The surface this binder covers on its target, spermidine synthase, is a mixed one. Two helices offer a greasy, partly aromatic face edged with arginines. Beside them, strands present more hydrophobic side chains along with basic ones, and a nearby loop carries a cluster of aspartates. A binder here has to satisfy grease, positive charge and negative charge within a small area. The enzyme makes the polyamine spermidine from putrescine. The binder is a nanobody, a single antibody domain that reaches its target mostly through three loops, CDR1 to CDR3. Everything below, structures and outcomes alike, is computed; nothing has been measured.

Target sequence, spermidine synthase: MEIKIDVPVGKKGIWEIDEFEISERQAQEFNMRALFQFSSSNSDRRVEAGTYKRLVRDGKDTIMSNTPAEINDCAHFIRMAHGKVLINGLGLGVVLTAILKKKEIKSVVVIEKEKDVIDLVAPTFKDKRLTIINEDAYEYKPPKGERYDFVWHDIWDDLCSDNLELMGKLHRKYGRRTSWQDSWGKLICLHQRTR
Starting nanobody sequence: QVQLVESGGGLVQAGGSLRLACIASGRTSSIHVMAWFRQAPGKEREFVAAIVRKDGNTYYGESVKGRFTISRDNAKNTVYLQMNRLKPEDTAVYFCAAAGKTRNPSLFPFYVSFWGQGTQVTVSS

Folding the sequences together gives this model.
């Protein structure tokens, strides 16, 4: 799955959006390692040569990219989503770009704790269905009685089994508010815990 | 804010062994992955090996798998590269590298944050 994003390169505070290239040789080398590292998971973490964007924190942490590997982590949610949607985490707006192309989406609420990320990413989106809220996903309180058709949790900056406990907090929070929810990287983290 | 200093390079006969070390200093709490790359004259930098500090998982380039071993000593903020059964094609400048947090550790060679100055390894036939 390929998703082009219109979010411009730029910098705000410790946050930066820039571009990078992956050569054919780099993609082949990466894919060989990924085949052996993730072969027992349901995740397709391969990449293709091309030019991509990334979100960088503090000059050193690559928080998100629009590479095929990271898009494929979200592919099931993107295909299934319809109706009223809540997303925890804005990132580069990759998931948001994809789902807002779908006419069956009635509304999207995005919770993002980093004001500077909102300032970099949100201006690209001019859709009446979209609301972006600057709050911590764990602290945000949805309006009383609000329900969602789909809830997606994507606030973690690495693949670590410690994230499973935090995912559980969000799943309990939305358990009576939605019939469908999932978290970025959950299956990979479950496989890492059993190894 | 992070400095990486390599040591242990030198001249060795084919079939021999060397052990490289990389000492990290400065804001080392920001390091989540440490790695080795190498560059022969006129060629691009090539991934050699990596170790993730949090879980200790290791990764190897195909050309060195089975011959090289990356390891760490967290008390000394040091990573090592044990190079066995060296070949003339292993001749290169070896660079220590470090990266911050990433959601895709198998992409970390594309996201290196800090580089060392390099140490020369020469393997004679």
């Amino acid at each position: 799955m390929e998703i082009k994003i219109d979010v411009p390169v730029g910098k705000k505070g410790i946050w930066e959006i820039d571009e990078f290239e992956i050569s054919e040789r780099q993609a082949q080398e990466f894919n060989m390692r990924a085949l052996f590292q993730f072969s027992s998971s349901n995740s397709d973490r391969r990449v293709e040569a091309g030019t991509y964007k990334r979100l960088v924190r503090d000059g050193k942490d690559t928080i998100m990219s629009n590479t095929p590997a990271e898009i494929n982590d979200c592919a099931h949610f993107i295909r299934m989503a319809h109706g009223k949607v809540l997303i925890n985490g804005l990132g580069l707006g990759v998931v948001l770009t994809a789902i807002l192309k779908k006419k069956e989406i009635k509304s999207v609420v995005v919770i993002e704790k980093e004001k500077d990320v909102i300032d970099l990413v949100a201006p690209t989106f001019k859709d009446k269905r979209l609301t972006i809220i600057n709050e911590d996903a764990y602290e945000y309180k949805p309006p009383k009685g609000e329900r969602y058709d789909f809830v997606w949790h994507d606030i973690w900056d690495d693949l670590c089994s410690d994230n499973l406990e935090l995912m559980g907090k969000l799943h309990r929070k939305y358990g009576r508010r939605t019939s469908w929810q999932d978290s970025w990287g959950k299956l990979i983290c479950l496989h890492q815990r059993t190894r | 804010q992070v400095q990486l200093v390599e040591s242990g390079g030198g001249l060795v006969q084919a079939g021999g062994s060397l052990r490289l070390a990389c000492i990290a200093s400065g804001r080392t709490s920001s390091i989540h992955v440490m790695a080795w790359f190498r560059q022969a004259p006129g060629k691009e930098r090539e991934f050699v090996a990596a170790i993730v500090r949090k879980d200790g998982n290791t990764y190897y380039g195909e050309s060195v798998k089975g011959r090289f071993t990356i390891s760490r000593d967290n008390a000394k903020n040091t990573v090592y590269l044990q190079m066995n059964r060296l070949k003339p094609e292993d001749t290169a400048v070896y660079f220590c590298a470090a990266a911050g947090k990433t959601r895709n550790p198998s992409l970390f060679p594309f996201y290196v944050s800090f580089w060392g100055q390099g140490t020369q390894v020469t393997v004679s036939s």

Residues are numbered sequentially along each chain, not by an antibody scheme. In the starting model, CDR3 does most of the work. Binder Arg103 reaches target Asp154 and Trp184, binder Lys101 sits by target Asp157, and binder Phe110 lies against target Ile22, Gln26 and Phe30. Around this core, binder Arg27 pairs with target Asp58, binder Lys54 with target Asp158, and binder Glu44 with target Arg25. Each step below substitutes one or more residues in the working design, meaning the best design so far.

The first step makes three CDR3 substitutions together: N104K, F110L and Y111A. The predicted consequence for complex formation with the target is a large loss, so the starting design remains the working design. Before the change, Asn104 hydrogen-bonds to target Arg45, Phe110 packs on Ile22, Gln26 and Phe30, and Tyr111 packs on Phe20 and Thr62. Afterwards the model finds no placement it trusts. One plausible contributor is that Lys104 brings a positive charge towards the positive Arg45, but the three changes cannot be separated.

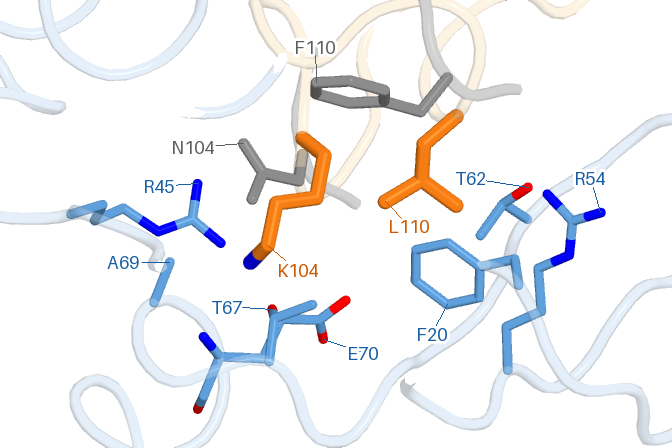
N104K and F110L in close-up, with the old side chains in gray, the new ones in orange and target residues, including Phe20, Arg45 and Arg54, in blue. These views use one predicted model apiece and draw its polar contacts as dashes; only those that persist from model to model count as bonds in the text.

The next step is a single substitution in CDR3, R103K. Predicted effect on affinity: strongly detrimental. The working design is unchanged. Arg103 forms a salt bridge with target Asp154, packs on Ile63, Met64, Asp157 and Trp184, and pairs backbone to backbone with Asp157. With lysine, no reliable pose remains. Lysine keeps the positive charge, so charge alone is probably not enough here; arginine's larger, flatter head group may be what this pocket of acid and grease needs.

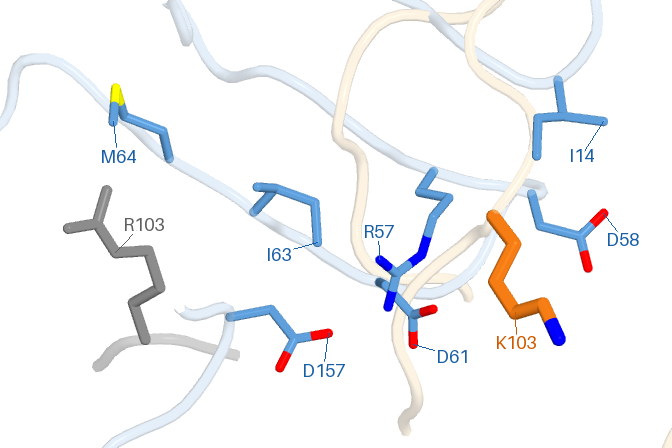
R103K laid onto the earlier design's pose, near target Asp157, Ile63 and Met64.

Now R53W in CDR2 is combined with S106L and F110Y in CDR3. The triple variant is predicted to bind the target better, and it becomes the working design. Position 53 has no steady contact before or after. Ser106 only grazes the target helix, whereas Leu106 packs on Phe30, Arg33, Ala34, Gln37 and Phe38. Position 110 moves from Ile22, Gln26 and Phe30 to Phe20, and its backbone now hydrogen-bonds to Arg54. The new greasy contact from Leu106 is a likely contributor, though no single substitution can claim the gain.

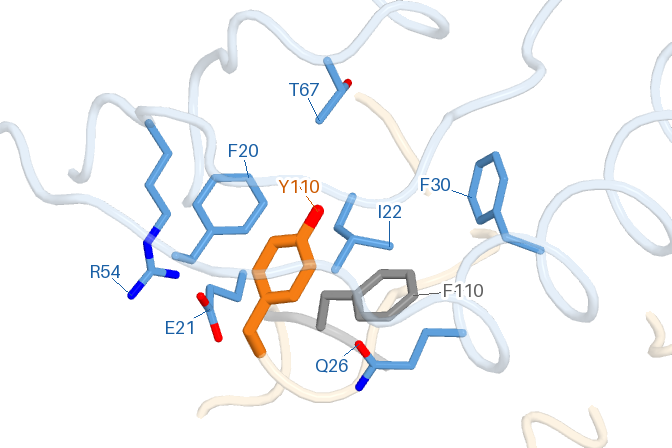
F110Y in close-up, with target Phe20, Ile22, Phe30 and Arg54.

Y111E follows, alone, near the end of CDR3. Introduced into the working design, it produces a predicted gain in binding to the target, and it is carried forward. Tyr111 packs on target Thr62 and hydrogen-bonds to Glu70. Glu111 keeps the Thr62 contact and gives up the hydrogen bond. Elsewhere, binder Tyr110 now packs on Arg54, and binder Lys101 is no longer crowded by the like charge of Arg57. The direct contacts at 111 do not explain the improvement, which is best left as an open question.

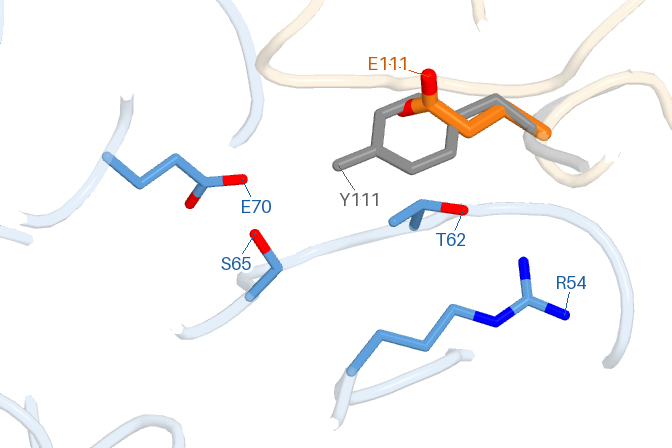
Y111E in close-up, with target Arg54, Thr62, Ser65 and Glu70.

The next step pairs D55Y in CDR2 with R103Y in CDR3. The expected consequence for complex formation is a large loss, and the pair is dropped. Asp55 barely meets target Leu159 and Cys160. Arg103 is far busier: it has a salt bridge with Asp154, side-chain hydrogen bonds to the backbone of Ile63 and Trp156, and packing on Glu70 and Trp184. The variant has no dependable pose. Tyrosine cannot supply the positive charge that faces Asp154, which may matter, but D55Y shares the responsibility.

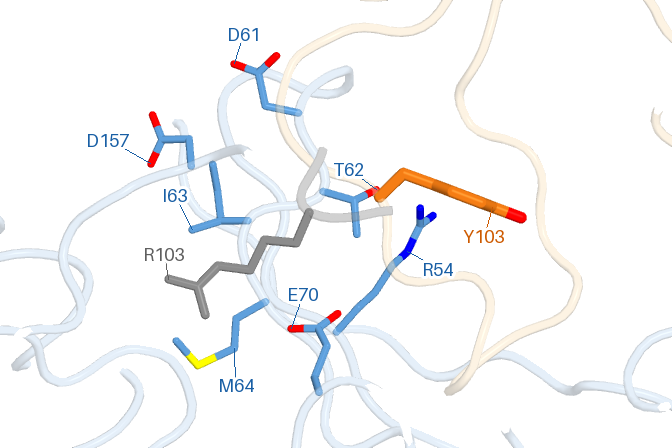
R103Y laid onto the earlier design's pose, near target Met64, Glu70 and Asp157.

T58E in CDR2 and P105D in CDR3 come together. Predicted effect on affinity: strongly detrimental, so the working design stands. Neither original residue does much. Thr58 lightly touches target Gln37 and Arg195, and Pro105 lightly touches Leu159. Even so, the model loses confidence in the whole complex. Asp105 would set a charge against the greasy Leu159, a poor match on general grounds, but the contacts cannot divide the blame between the two.

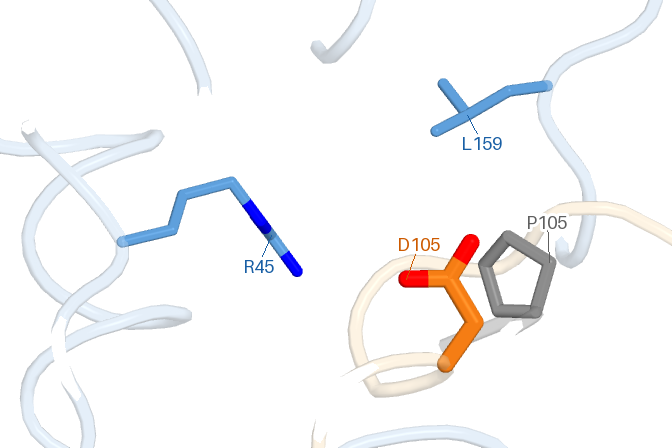
P105D in close-up, with target Arg45 and Leu159.

L106P is a single substitution at the tip of CDR3. The variant is predicted to bind the target much worse and is not kept. Leu106 packs on target Phe30, Arg33, Ala34, Gln37 and Phe38, and its backbone hydrogen-bonds to Arg33. None of this survives in a pose worth trusting. Proline has a smaller side chain and a more restricted backbone, so it is probably a poor substitute in both respects.

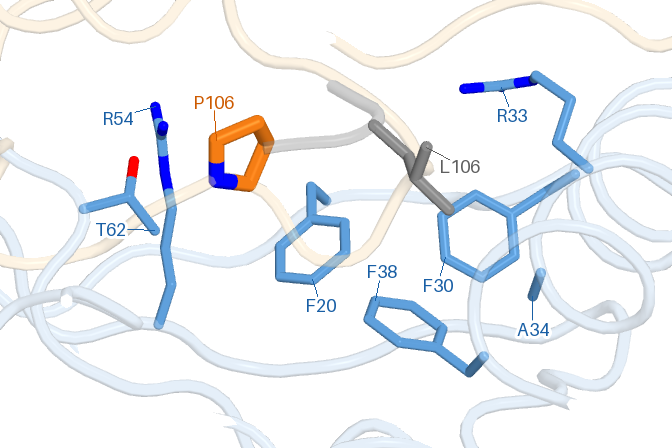
L106P laid onto the earlier design's pose, near target Phe30, Arg33, Ala34 and Phe38.

F108M changes another CDR3 residue facing the helix. Introduced into the working design, it produces a predicted gain in binding, and it is kept. Phe108 packs on target Ile22, Gln26, Phe30 and Val47; Met108 holds all of these except Val47. Other gains appear at a distance: binder Glu44 hydrogen-bonds to Ser23, binder Lys101 regains its salt bridge with Asp157, and the backbone of binder Thr102 pairs with that of Asp157. A flexible methionine may let the loop settle more comfortably while staying greasy.

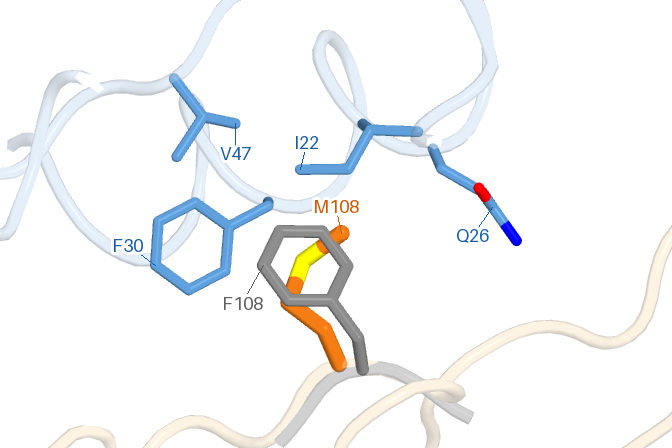
F108M in close-up, with target Ile22, Gln26, Phe30 and Val47.

V52R in CDR2 is joined by P105I in CDR3. The predicted consequence for complex formation is a gain, and both substitutions enter the working design. Position 52 has no steady contact in either form. Pro105 merely brushes target Leu159, while Ile105 packs on both Leu159 and Phe38. Binder Glu62 also comes to pack on Phe36, though Lys101 loses a salt bridge with Asp158. The added greasy contact at 105 is the likelier source of the gain, but this step does not separate it from Arg52.

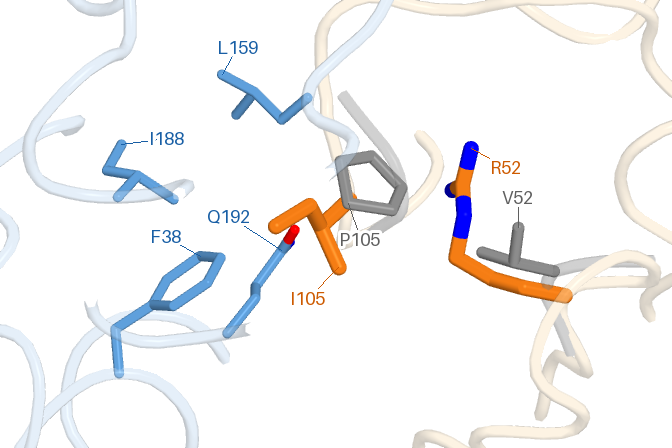
V52R and P105I in close-up, with target Phe38, Leu159, Ile188 and Gln192.

M108F restores the earlier phenylalanine at 108, now in a changed background. Predicted effect on affinity: detrimental. Met108 stays. Phe108 actually adds packing on target Gln26 to that on Ile22 and Phe30. Its neighbours, however, lose ground: binder Asn104 leaves Phe30, Tyr110 leaves Thr62, and Phe114 leaves Lys60. The bulkier, stiffer ring perhaps displaces the rest of the loop. More contact at one residue need not mean a better interface.

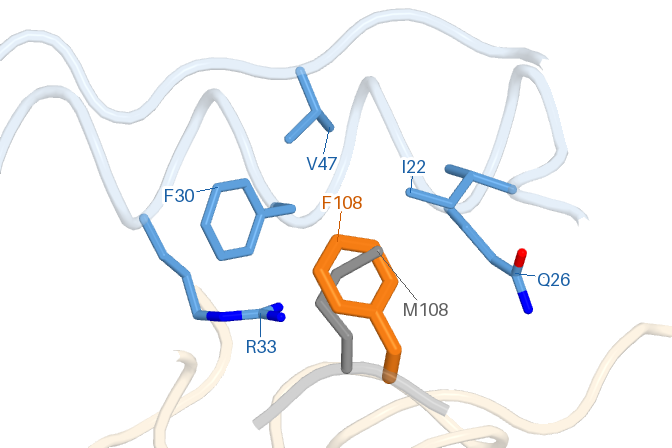
M108F in close-up, with target Ile22, Gln26, Phe30, Arg33 and Val47.

Y110E is a single substitution in the same loop. The variant is predicted to bind the target much worse, and the working design keeps its tyrosine. Tyr110 packs on target Phe20, Ile22 and Thr62, with a backbone hydrogen bond to Arg54. Glu110 keeps the Phe20 contact and the backbone bond, and adds a hydrogen bond to Gln26, but loses Ile22 and Thr62. Binder Arg103 also loses its salt bridge with Glu70. A charged side chain is probably a costly replacement for an aromatic one against Phe20 and Ile22.

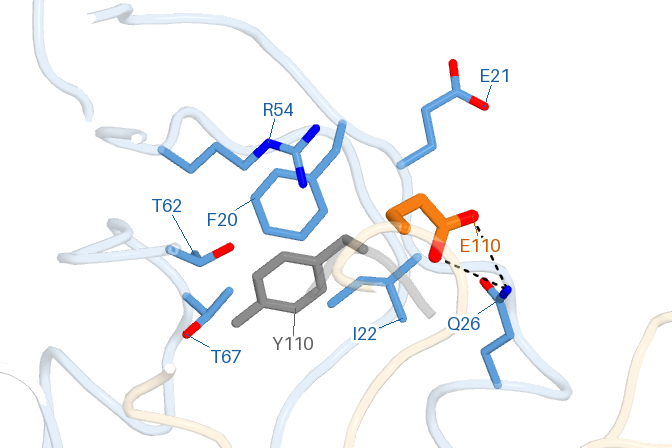
Y110E in close-up, with target Phe20, Ile22, Gln26 and Arg54.

Three CDR3 substitutions arrive together: G100S, T102G and Y110F. Introduced into the working design, they produce a predicted loss in binding and are set aside. Gly100 exchanges its backbone pairing with target Lys60 for a hydrogen bond to Asp61. Gly102 gains backbone pairing with Asp157. Phe110 leaves Ile22 but packs on Phe20, Thr62, Ser65 and Thr67. Meanwhile Lys101 loses its backbone bonds to Asp61 and Thr62. That disturbed backbone may explain the loss, though which substitution causes it is unknown.

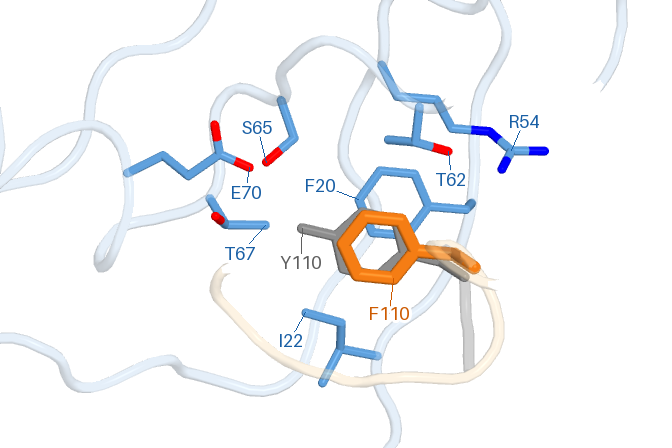
Y110F in close-up, with target Phe20, Ile22, Ser65 and Thr67.

K54S in CDR2 is combined with Y110F and E111G in CDR3. The expected consequence for complex formation is a large loss, so nothing is carried forward. Before the change, Lys54 forms a salt bridge with target Asp162 and packs on Cys160, Tyr110 packs on Phe20, Ile22 and Thr62, and Glu111 packs on Thr62. Afterwards no convincing pose is found. Glycine's extra backbone freedom could loosen the loop, but this step does not isolate it.

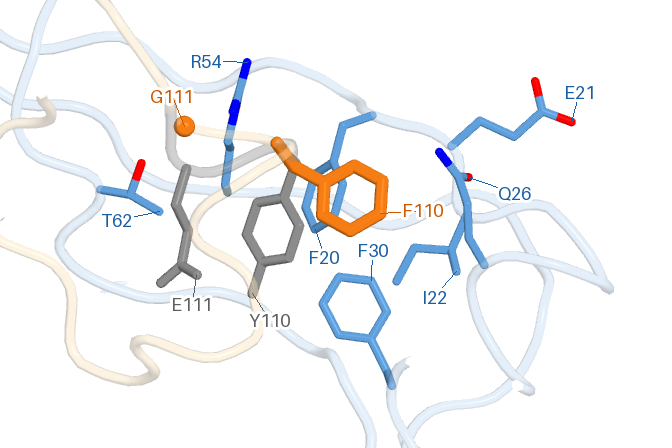
Y110F and E111G in close-up, with target Phe20, Ile22, Arg54 and Thr62.

K54S is then made by itself. Predicted effect on affinity: none to speak of, and the working design keeps lysine. Ser54 has no steady contact, so both the packing on target Cys160 and the salt bridge with Asp162 disappear at little apparent cost. This salt bridge may lie at the edge of the interface, where water competes for the charges. The result also suggests that K54S alone does not account for the large loss in the previous step.

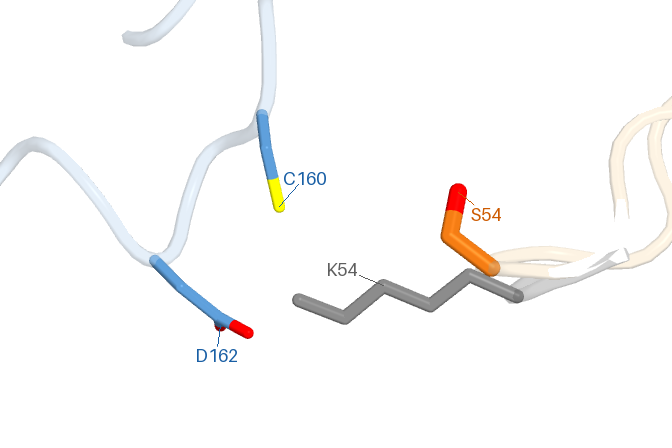
K54S in close-up, with target Cys160 and Asp162.

F114D alters the far end of CDR3. The variant is predicted to bind the target about as well, and the working design stays as it is. Phe114 packs on target Lys60; Asp114 makes no steady contact, despite its opposite charge. The neighbouring Ser113 loses its hydrogen bond to the Lys60 backbone, while binder Arg27 begins to pack on Lys60. These shifts may roughly cancel.

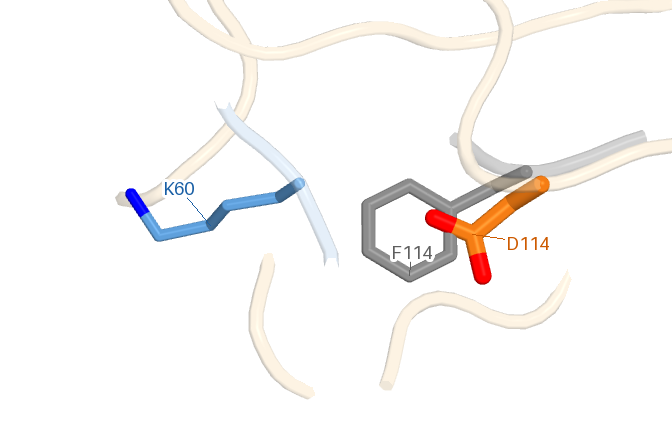
F114D in close-up, with target Lys60.

K101L and P109D are introduced together in CDR3. In the working design they produce a large predicted loss in binding, and they are rejected. Lys101 has a salt bridge and packing with target Asp157, plus backbone bonds to Asp61 and Thr62. Leu101 packs only on Leu159. Pro109 barely touches Gln26, and Asp109 has no steady contact. Losing a positive charge beside an aspartate is the likelier problem, although P109D may share in it.

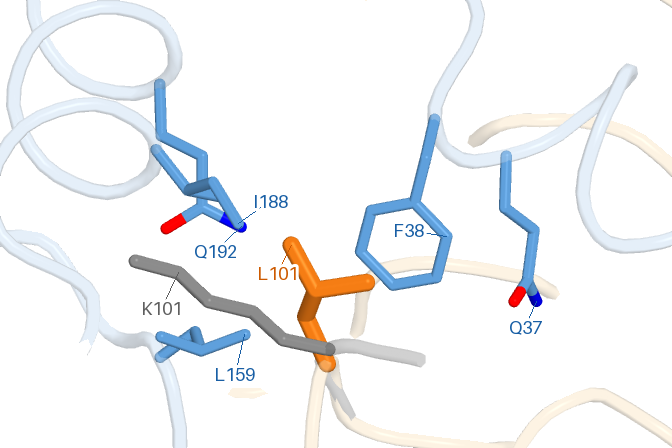
K101L in the new pose with the old binder laid on, near target Phe38, Leu159 and Gln192.

L106M is paired with S113L. The predicted consequence for complex formation is a loss, and the working design is retained. Met106 still packs on target Phe30, Arg33, Ala34 and Gln37, and adds Phe38. Leu113 keeps packing on Lys60 but cannot make the side-chain hydrogen bond that Ser113 makes to the Lys60 backbone. Nearby, Lys101 stops packing on Asp157, and Tyr110 and Glu111 leave Thr62. The lost polar contact at 113 may contribute, but the two substitutions remain entangled.

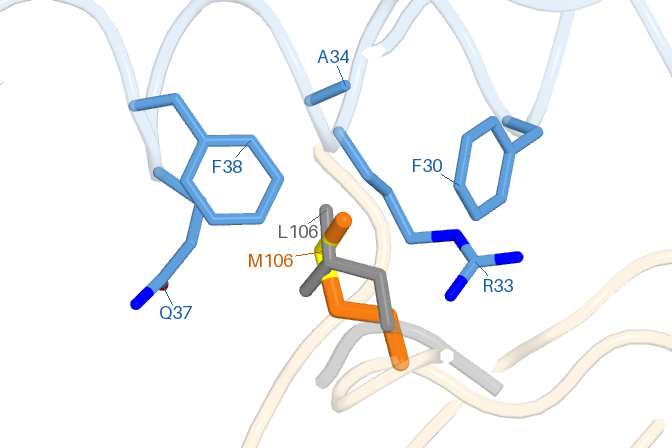
L106M in close-up, with target Phe30, Arg33, Ala34, Gln37 and Phe38.

K54N and Y59F in CDR2 join Y110N in CDR3. Predicted effect on affinity: detrimental, and the working design is unchanged. Asn54 barely touches target Cys160, and Phe59 still packs on Gln37 as Tyr59 does. Asn110 keeps Phe20 and the backbone bond to Arg54, and adds a hydrogen bond to the Glu21 backbone, but gives up Ile22 and Thr62. Replacing an aromatic ring with a small polar group is the likeliest cause, though not an isolated one.

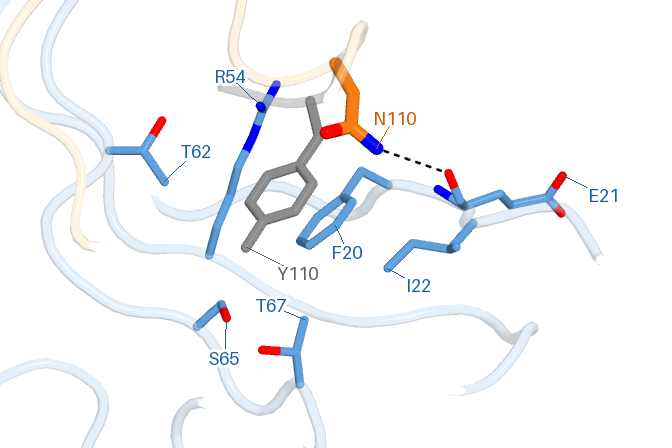
Y110N in close-up, with target Phe20, Glu21, Ile22 and Thr62.

The best design overall is therefore the one formed when V52R and P105I were added. It differs from the start by V52R, R53W, P105I, S106L, F108M, F110Y and Y111E, and it is predicted to bind far better than the starting nanobody, with a confidently modelled interface.

Final nanobody sequence: QVQLVESGGGLVQAGGSLRLACIASGRTSSIHVMAWFRQAPGKEREFVAAIRWKDGNTYYGESVKGRFTISRDNAKNTVYLQMNRLKPEDTAVYFCAAAGKTRNILLMPYEVSFWGQGTQVTVSS

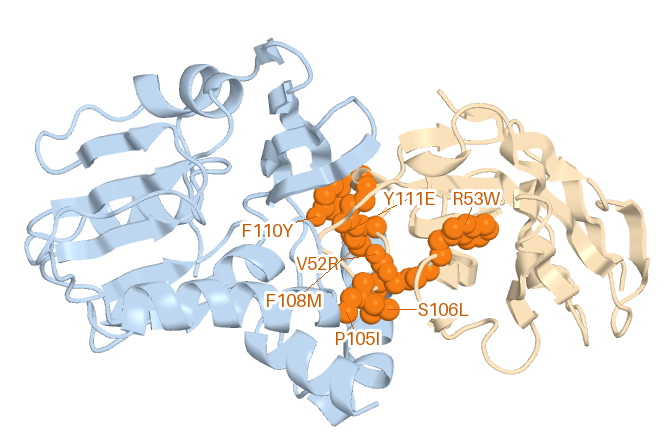
The whole final complex, with the target in pale blue, the binder in pale orange and the side chains that differ from the start as orange spheres.

What, then, does this target want from a binder? The predictions favor a CDR3 that carries most of the interface. At binder position 103 they favor arginine, facing target Asp154, Glu70 and Trp184: lysine fails alone, and tyrosine fails in company. At 106 they favor leucine against the helix around Phe30, Ala34 and Phe38. Proline fails there alone, while methionine is only doubtful, since it was tested alongside S113L. At 108, methionine is favored over phenylalanine in both directions of the swap.

At 110, an aromatic side chain suits target Phe20 and Ile22. Glutamate is clearly disfavored, and leucine and asparagine appear only in losing combinations. Tyrosine looks preferable to phenylalanine, but that comparison always comes with other changes. At 105, a greasy isoleucine near Phe38 and Leu159 looks promising and an aspartate unpromising, both from paired substitutions. A positive charge at 101, near Asp157, also seems worth keeping, with the same caution.

At 111, glutamate is favored over tyrosine for reasons the contacts do not show; alanine and glycine occur only in losing groups. Positions 54 and 114 look tolerant, since K54S and F114D each change little, so they are reasonable places to adjust other properties. The general advice is to match grease with grease along the helix, keep arginine among the acids, avoid putting an acid at 110, and judge a substitution by what it does to the whole loop, not just by the contacts it makes itself.